The surface this nanobody covered was a patch of beta strands, with exposed aromatic side chains and a glycine-rich turn, bordered by a charged loop. It belonged to a bacterial protein of the TIGR02266 family.

The target sequence: MDDKRKSGRIKKSIKCEVYSDGLTFSSTIDISDGGMFISTPEPLNENSEVDLVLHLPGTDPIDLKARVRWNRDERDEDIRAGMGVEFLNPTTKQTALINKYLEG

The starting nanobody: QVQLQESGGGLVQPGGSLRLSCAASGLTYIFNVMSWYRQAPGKERELVATTRAYDGKTQYADSVKGRFTISRDNAKNTVSLQMNSLKPEDTAVYYCNLRIFTWRGEEEYWGQGTQVTVSS

This is the structural model for those sequences.
């Protein structure tokens, strides 16, 4: 068996707390530069603003604001319900922390 | 950039078996869906089988249920399609498909395809 670390990237599961108008939940997310996909059975409406607490390995929690750019319901043939959110005005330090995590 | 590479196609007699493989390089997203599609000459591309990385759920076209099995190695981001009891009607180019979900939306990637021919 080959060494998995040398032949591909290790997928990482990250949790994020999401806050919107009295609604609070924790979800597994896929993060990228500028935003994330949030898996949730109850996605918020497009253009909703949310507060996020992002838990990256090796850092203190990151408090971010974001806006829902798209959402979807669950479909048997493709993906779980969820929403794509764009970070709003992240600081240079927050962006650097996220980019460092994405680089691995 | 994500790239898909299929392998395992070929010529086989009716009733035979083949195993297709598709490796996804550059894939770092945990919420992704990998699928096999096929396209016979003169026909539209159709979904054959799909699997979701995050929960392993699978789905099959009615025409292949009980004969084809999709499986996935998440550590290597490789999906396979075991095709048993092959029929001439299964003759097609088989394409690997990947869908990922980012904050911008859904992105879709296709492999180049691999020919499967079922003939005497």
């Amino acid at each position: 068996m080959d060494d998995k670390r040398k032949s591909g990237r290790i997928k990482k599961s990250i949790k994020c707390e999401v806050y919107s108008d009295g609604l609070t939940f924790s979800s597994t997310i896929d993060i990228s530069d500028g935003g994330m996909f949030i898996s949730t059975p109850e996605p918020l409406n497009e253009n909703s603003e949310v507060d996020l607490v992002l838990h990256l390995p090796g850092t203190d929690p990151i408090d971010l604001k974001a806006r829902v750019r798209w959402n979807r319901d669950e479909r048997d043939e493709d993906i779980r319900a969820g929403m794509g959110v764009e970070f709003l005005n992240p600081t240079t330090k927050q962006t650097a922390l996220i980019n460092k995590y994405l680089e691995g | 950039q994500v790239q898909l590479q299929e392998s395992g196609g070929g010529l086989v007699q009716p009733g035979g078996s083949l195993r297709l493989s598709c490796a996804a390089s550059g894939l770092t997203y945990i919420f992704n869906v990998m699928s096999w599609y096929r396209q016979a000459p003169g026909k539209e591309r159709e979904l054959v089988a799909t699997t979701r990385a995050y929960d392993g759920k699978t789905q099959y076209a009615d025409s292949v249920k009980g004969r084809f099995t999709i499986s996935r190695d998440n550590a290597k981001n490789t999906v396979s399609l075991q095709m048993n009891s092959l029929k001439p009607e299964d003759t097609a180019v088989y394409y690997c498909n990947l869908r990922i979900f980012t904050w911008r939306g859904e992105e879709e990637y296709w492999g180049q395809g691999t020919q499967v021919t079922v003939s005497s």

All structures and changes in binding here were computed, and none was measured. Numbering runs sequentially along each chain, not by an antibody scheme. Labels such as D30 always mean target residues, while numbered positions belong to the binder.

The first design changed F to H at position 31 and V to Y at position 33, both in CDR1, for a predicted loss. Histidine added hydrogen bonds to T28 and D30, and tyrosine reached the backbone of D78 and R80. Those bonds may not have repaid the cost of shedding water. The starting nanobody remained the current lead.

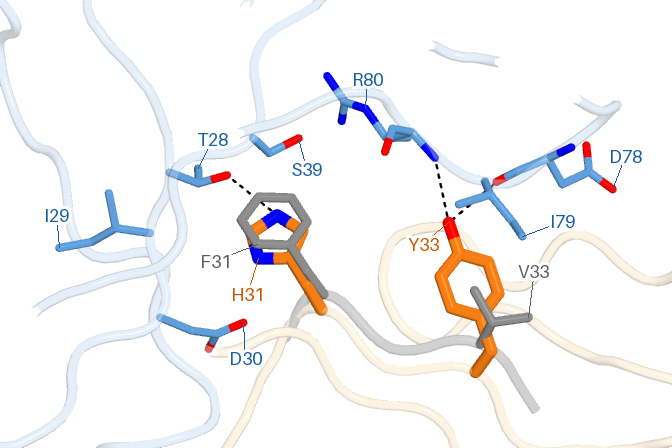
F to H at position 31 and V to Y at position 33 near T28, D30 and D78, with old side chains gray, new ones orange and target residues blue. Here and below, any dashes link polar atoms that lie close in one sampled model; the discussion ignores those that don't recur across predictions.

Next came T to H at position 28 and F to L at position 101, and with them a predicted gain. Histidine left R9 for K11 and L102. Leucine, in CDR3, kept the contacts with F37, W70 and I79 and added R72, perhaps fitting better than a rigid ring. Both edits were carried into the current lead.

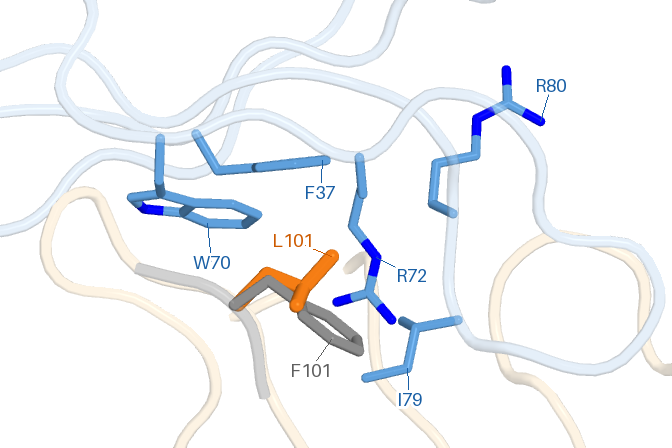
F to L at position 101, among F37, W70, R72 and I79.

F to L at position 31 with Y to F at position 54 gave a predicted loss. Leucine held D30 and F37 but gave up T28, I29, S39 and R80. In CDR2, removing the tyrosine hydroxyl removed a hydrogen bond to R80.

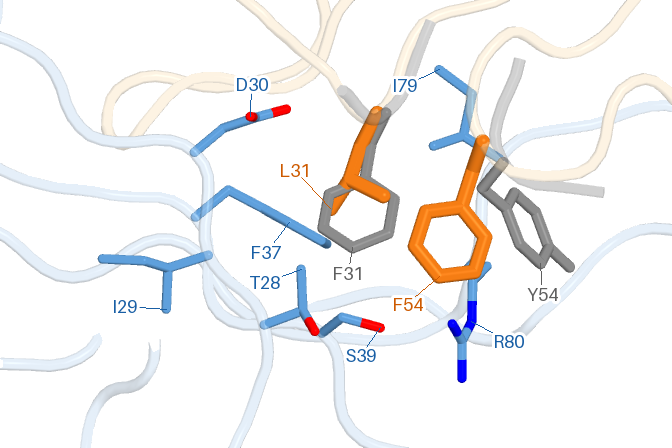
F to L at position 31 and Y to F at position 54, near F37 and R80.

With Y to K at position 29 and F to H at position 31, the predicted loss was large. Lysine replaced packing on S32 with hydrogen bonds to S32 and the I31 backbone, while histidine added one to D30. Polar bonds seemed a poor substitute for the larger rings.

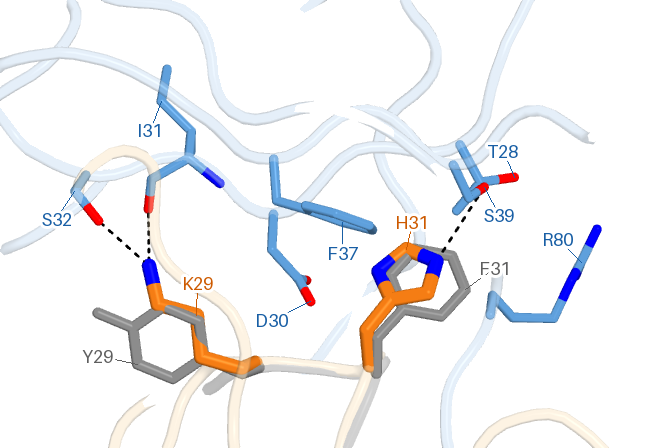
Y to K at position 29 and F to H at position 31, near D30, I31 and S32.

Changing L to I at position 27 and K to R at position 57 brought a predicted loss. Isoleucine only grazed R9, and arginine, despite keeping the charge, dropped lysine's hydrogen bond to the D76 backbone.

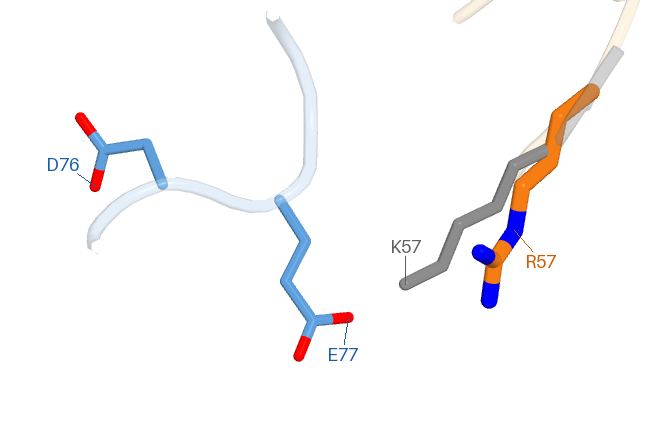
K to R at position 57, beside D76 and E77.

The next design paired F to L at position 31 with W to Y at position 103, at a large predicted loss. Leucine again covered less surface. Tryptophan had lain across G34, G35 and M36, where glycines let a flat ring approach closely. Tyrosine stayed there but lost R69 and the hydrogen bond to the D33 backbone.

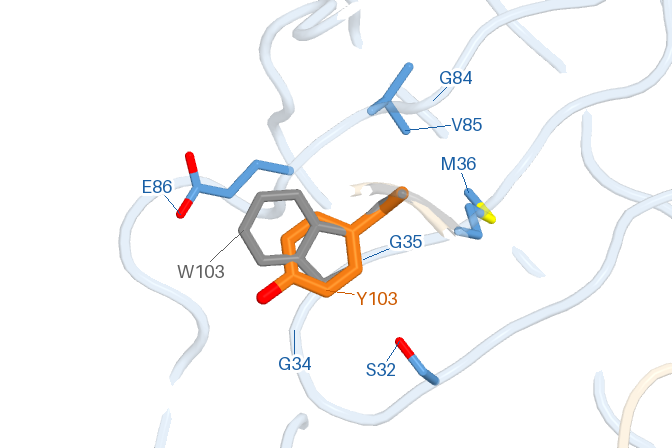
W to Y at position 103, against G34, G35 and M36.

R to G at position 99 and T to Y at position 102 produced a large predicted loss. Glycine gave up the salt bridge to D78 and the packing on I79. Tyrosine kept the backbone bond to W70, but the binder shifted, loosening CDR1's hold on D30.

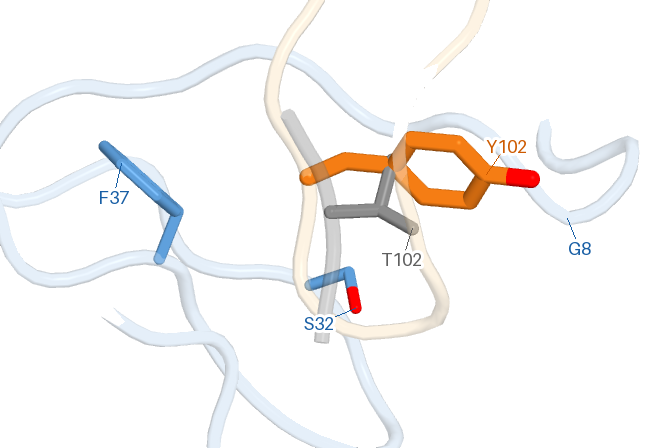
T to Y at position 102, with G8, S32 and F37.

For F to L at position 31 with W to F at position 103, the prediction was a large loss. Leucine shed the same contacts as before. Phenylalanine kept tryptophan's packing partners, but has no ring NH to offer the D33 backbone.

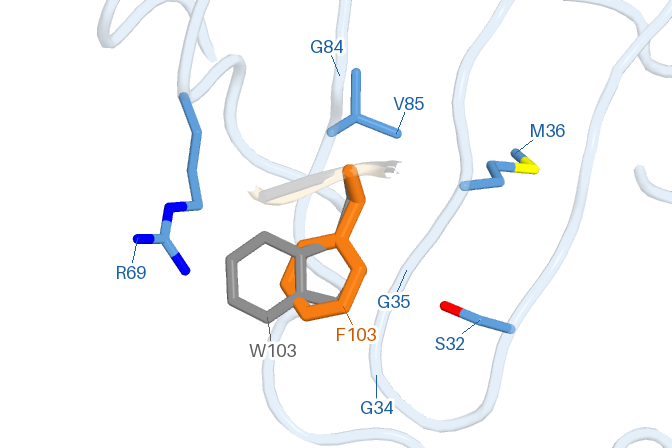
W to F at position 103, near G34, M36 and R69.

Then F to Y at position 31 and N to H at position 32 gave a predicted gain. Tyrosine packed on T28, F37, S39 and R80 and kept the backbone bond to D30, though it no longer packed on I29 or D30. Histidine, like asparagine, only brushed I79. The contacts did not explain the gain. Both edits joined the current lead.

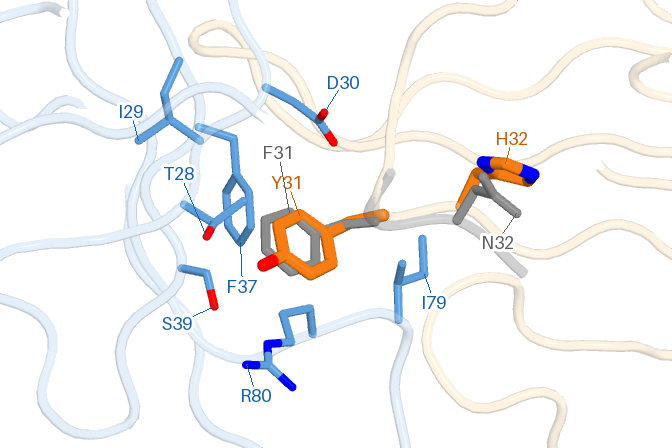
F to Y at position 31 and N to H at position 32, near T28, F37 and I79.

R to E at position 99 with W to Y at position 103 meant a large predicted loss. Glutamate lost D78 and I79, plausibly repelled by that acidic loop. Tyrosine lost R69, G84 and the bond to D33.

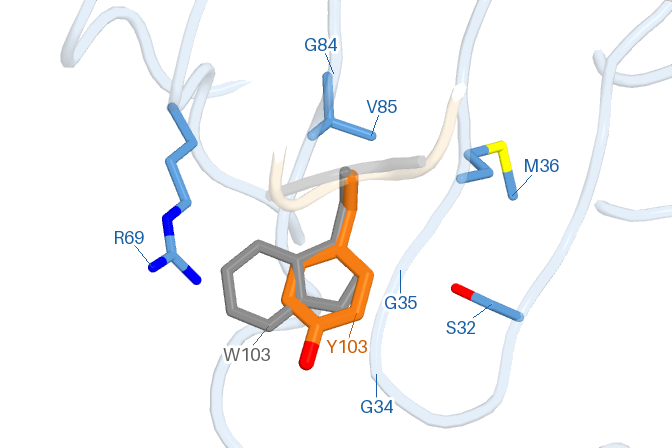
W to Y at position 103, near G35, R69 and G84.

After H to I at position 32 and L to D at position 101, there was a large predicted loss. Both positions lost touch with I79. Aspartate formed salt bridges with R72 and R80, but burying a charge against F37 and W70 probably cost more.

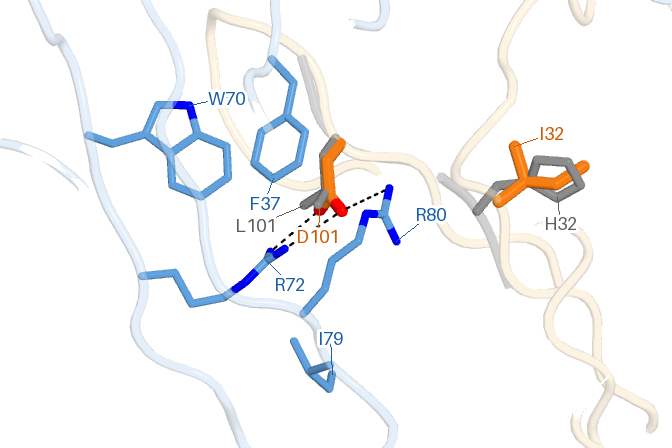
H to I at position 32 and L to D at position 101, near W70, R72 and R80.

L to V at position 101 and G to H at position 105 came out as a large predicted loss. The shorter valine kept F37, W70 and I79 but missed R72 and R80. Histidine, like glycine, hardly met W70.

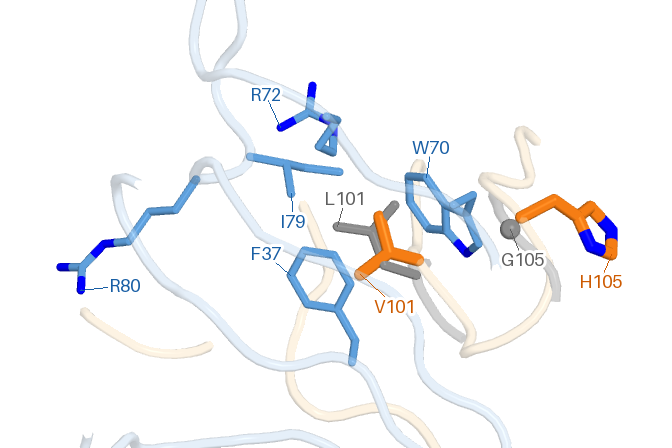
L to V at position 101 and G to H at position 105, near F37 and W70.

Another design combined H to N at position 32 with L to F at position 101, and the predicted loss was large. Both restored starting residues. Asparagine made no lasting contact, and phenylalanine lost R72 and R80, suggesting that shape mattered more than bulk.

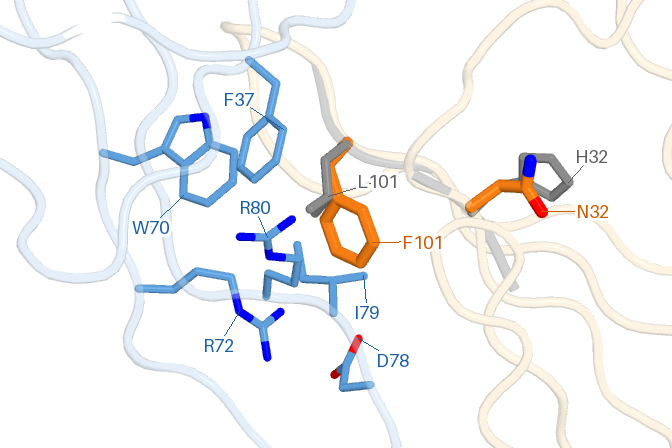
H to N at position 32 and L to F at position 101, near R72, I79 and R80.

In CDR2, R to Y at position 52 and Y to F at position 54 led to a large predicted loss. Arginine had bonded to the D78 backbone and packed on I79, whereas tyrosine only skimmed E77 and D78. Phenylalanine still rested on R80.

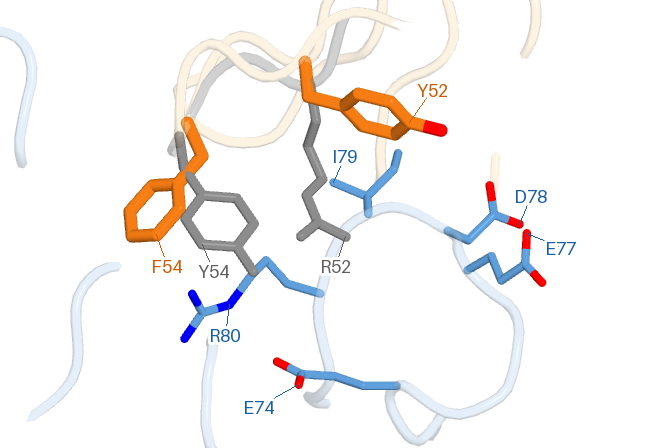
R to Y at position 52 and Y to F at position 54, beside E77, D78 and R80.

I to L at position 30 with I to E at position 100 also registered a large predicted loss. Leucine preserved the contacts with S13 and D30, while glutamate lost a faint touch on I79. The binder shifted, perhaps because the new charge unsettled CDR3.

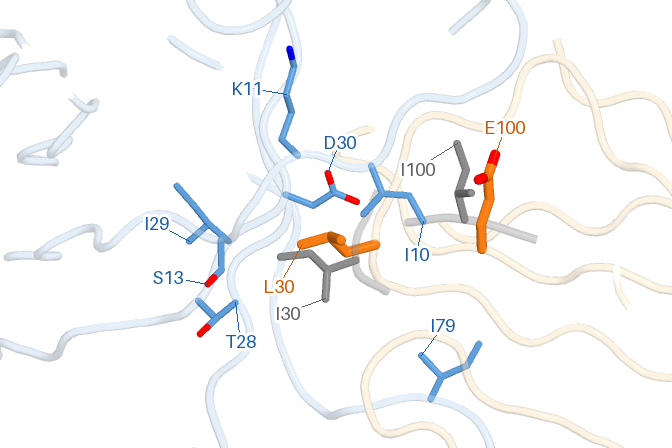
I to L at position 30 and I to E at position 100, with S13, D30 and I79.

Y to K at position 29 and Y to L at position 54 ended in a large predicted loss. The tyrosines had packed on D30 and S32, and on R80, respectively. This design could not be placed reliably on the target, so its contacts were unknown.

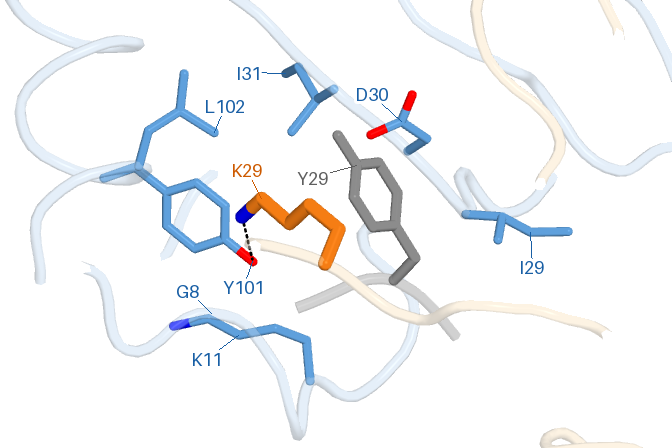
Y to K at position 29, with K11, D30 and I31.

With L to V at position 101 and G to R at position 105 came a large predicted loss. Valine again fell short of R72 and R80, and arginine scarcely reached W70. Losing glycine's flexibility may also have strained the loop.

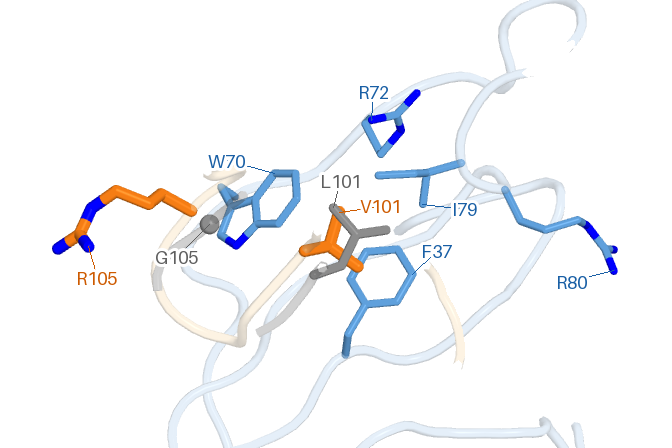
L to V at position 101 and G to R at position 105, near W70, R72 and R80.

T to N at position 102 and R to Y at position 104 returned a predicted loss. Asparagine added a hydrogen bond to S32, and tyrosine lost a light contact with D33. The tryptophan between them lost D33, G84 and V85, which may have outweighed the new bond.

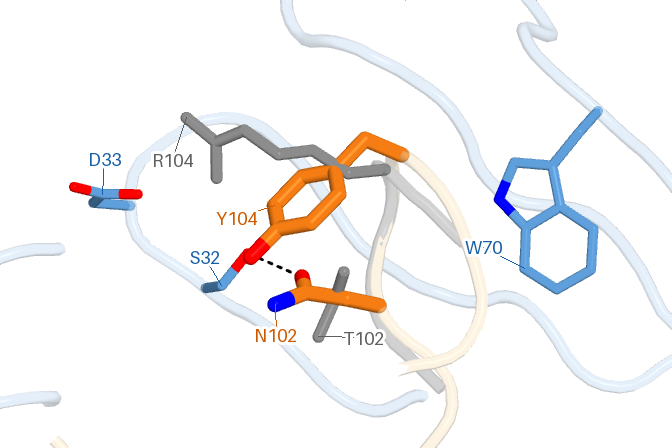
T to N at position 102 and R to Y at position 104, near S32, D33 and W70.

The best design therefore carried T to H at position 28, F to Y at position 31, N to H at position 32 and F to L at position 101. It showed a large predicted gain over the start, with a confidently modelled interface.

Its sequence: QVQLQESGGGLVQPGGSLRLSCAASGLHYIYHVMSWYRQAPGKERELVATTRAYDGKTQYADSVKGRFTISRDNAKNTVSLQMNSLKPEDTAVYYCNLRILTWRGEEEYWGQGTQVTVSS

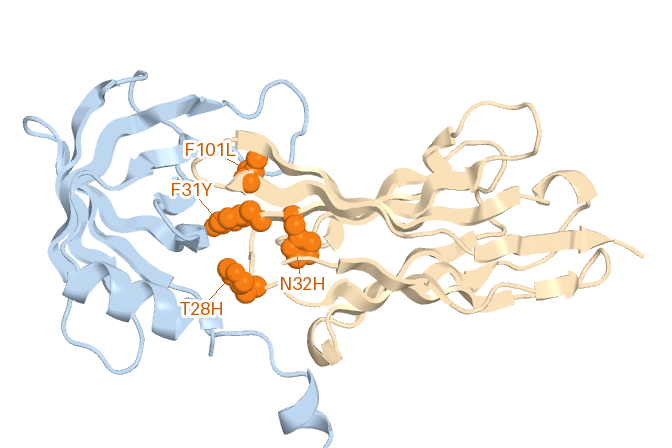
The final complex, with the target pale blue, the binder pale orange and the side chains that differ from the start as orange spheres.

Because edits came in pairs, no single one was isolated, but the predictions favored a consistent picture. In CDR1, they favored tyrosine at position 31 across T28, F37, S39 and R80, tyrosine at position 29 on D30 and S32, and histidines at positions 28 and 32. In CDR3, they favored leucine at position 101 among F37, W70, R72, I79 and R80, and tryptophan at position 103 over the glycine turn. Arginines at positions 52 and 99 held D78 and I79, tyrosine at position 54 covered R80, and backbone bonds to D30 and W70 anchored the loops.

The predictions disfavored smaller side chains at positions 29, 31 and 103, acids at positions 99 to 101, and bulk at position 105. Extra hydrogen bonds and salt bridges did not appear to make up for lost packing.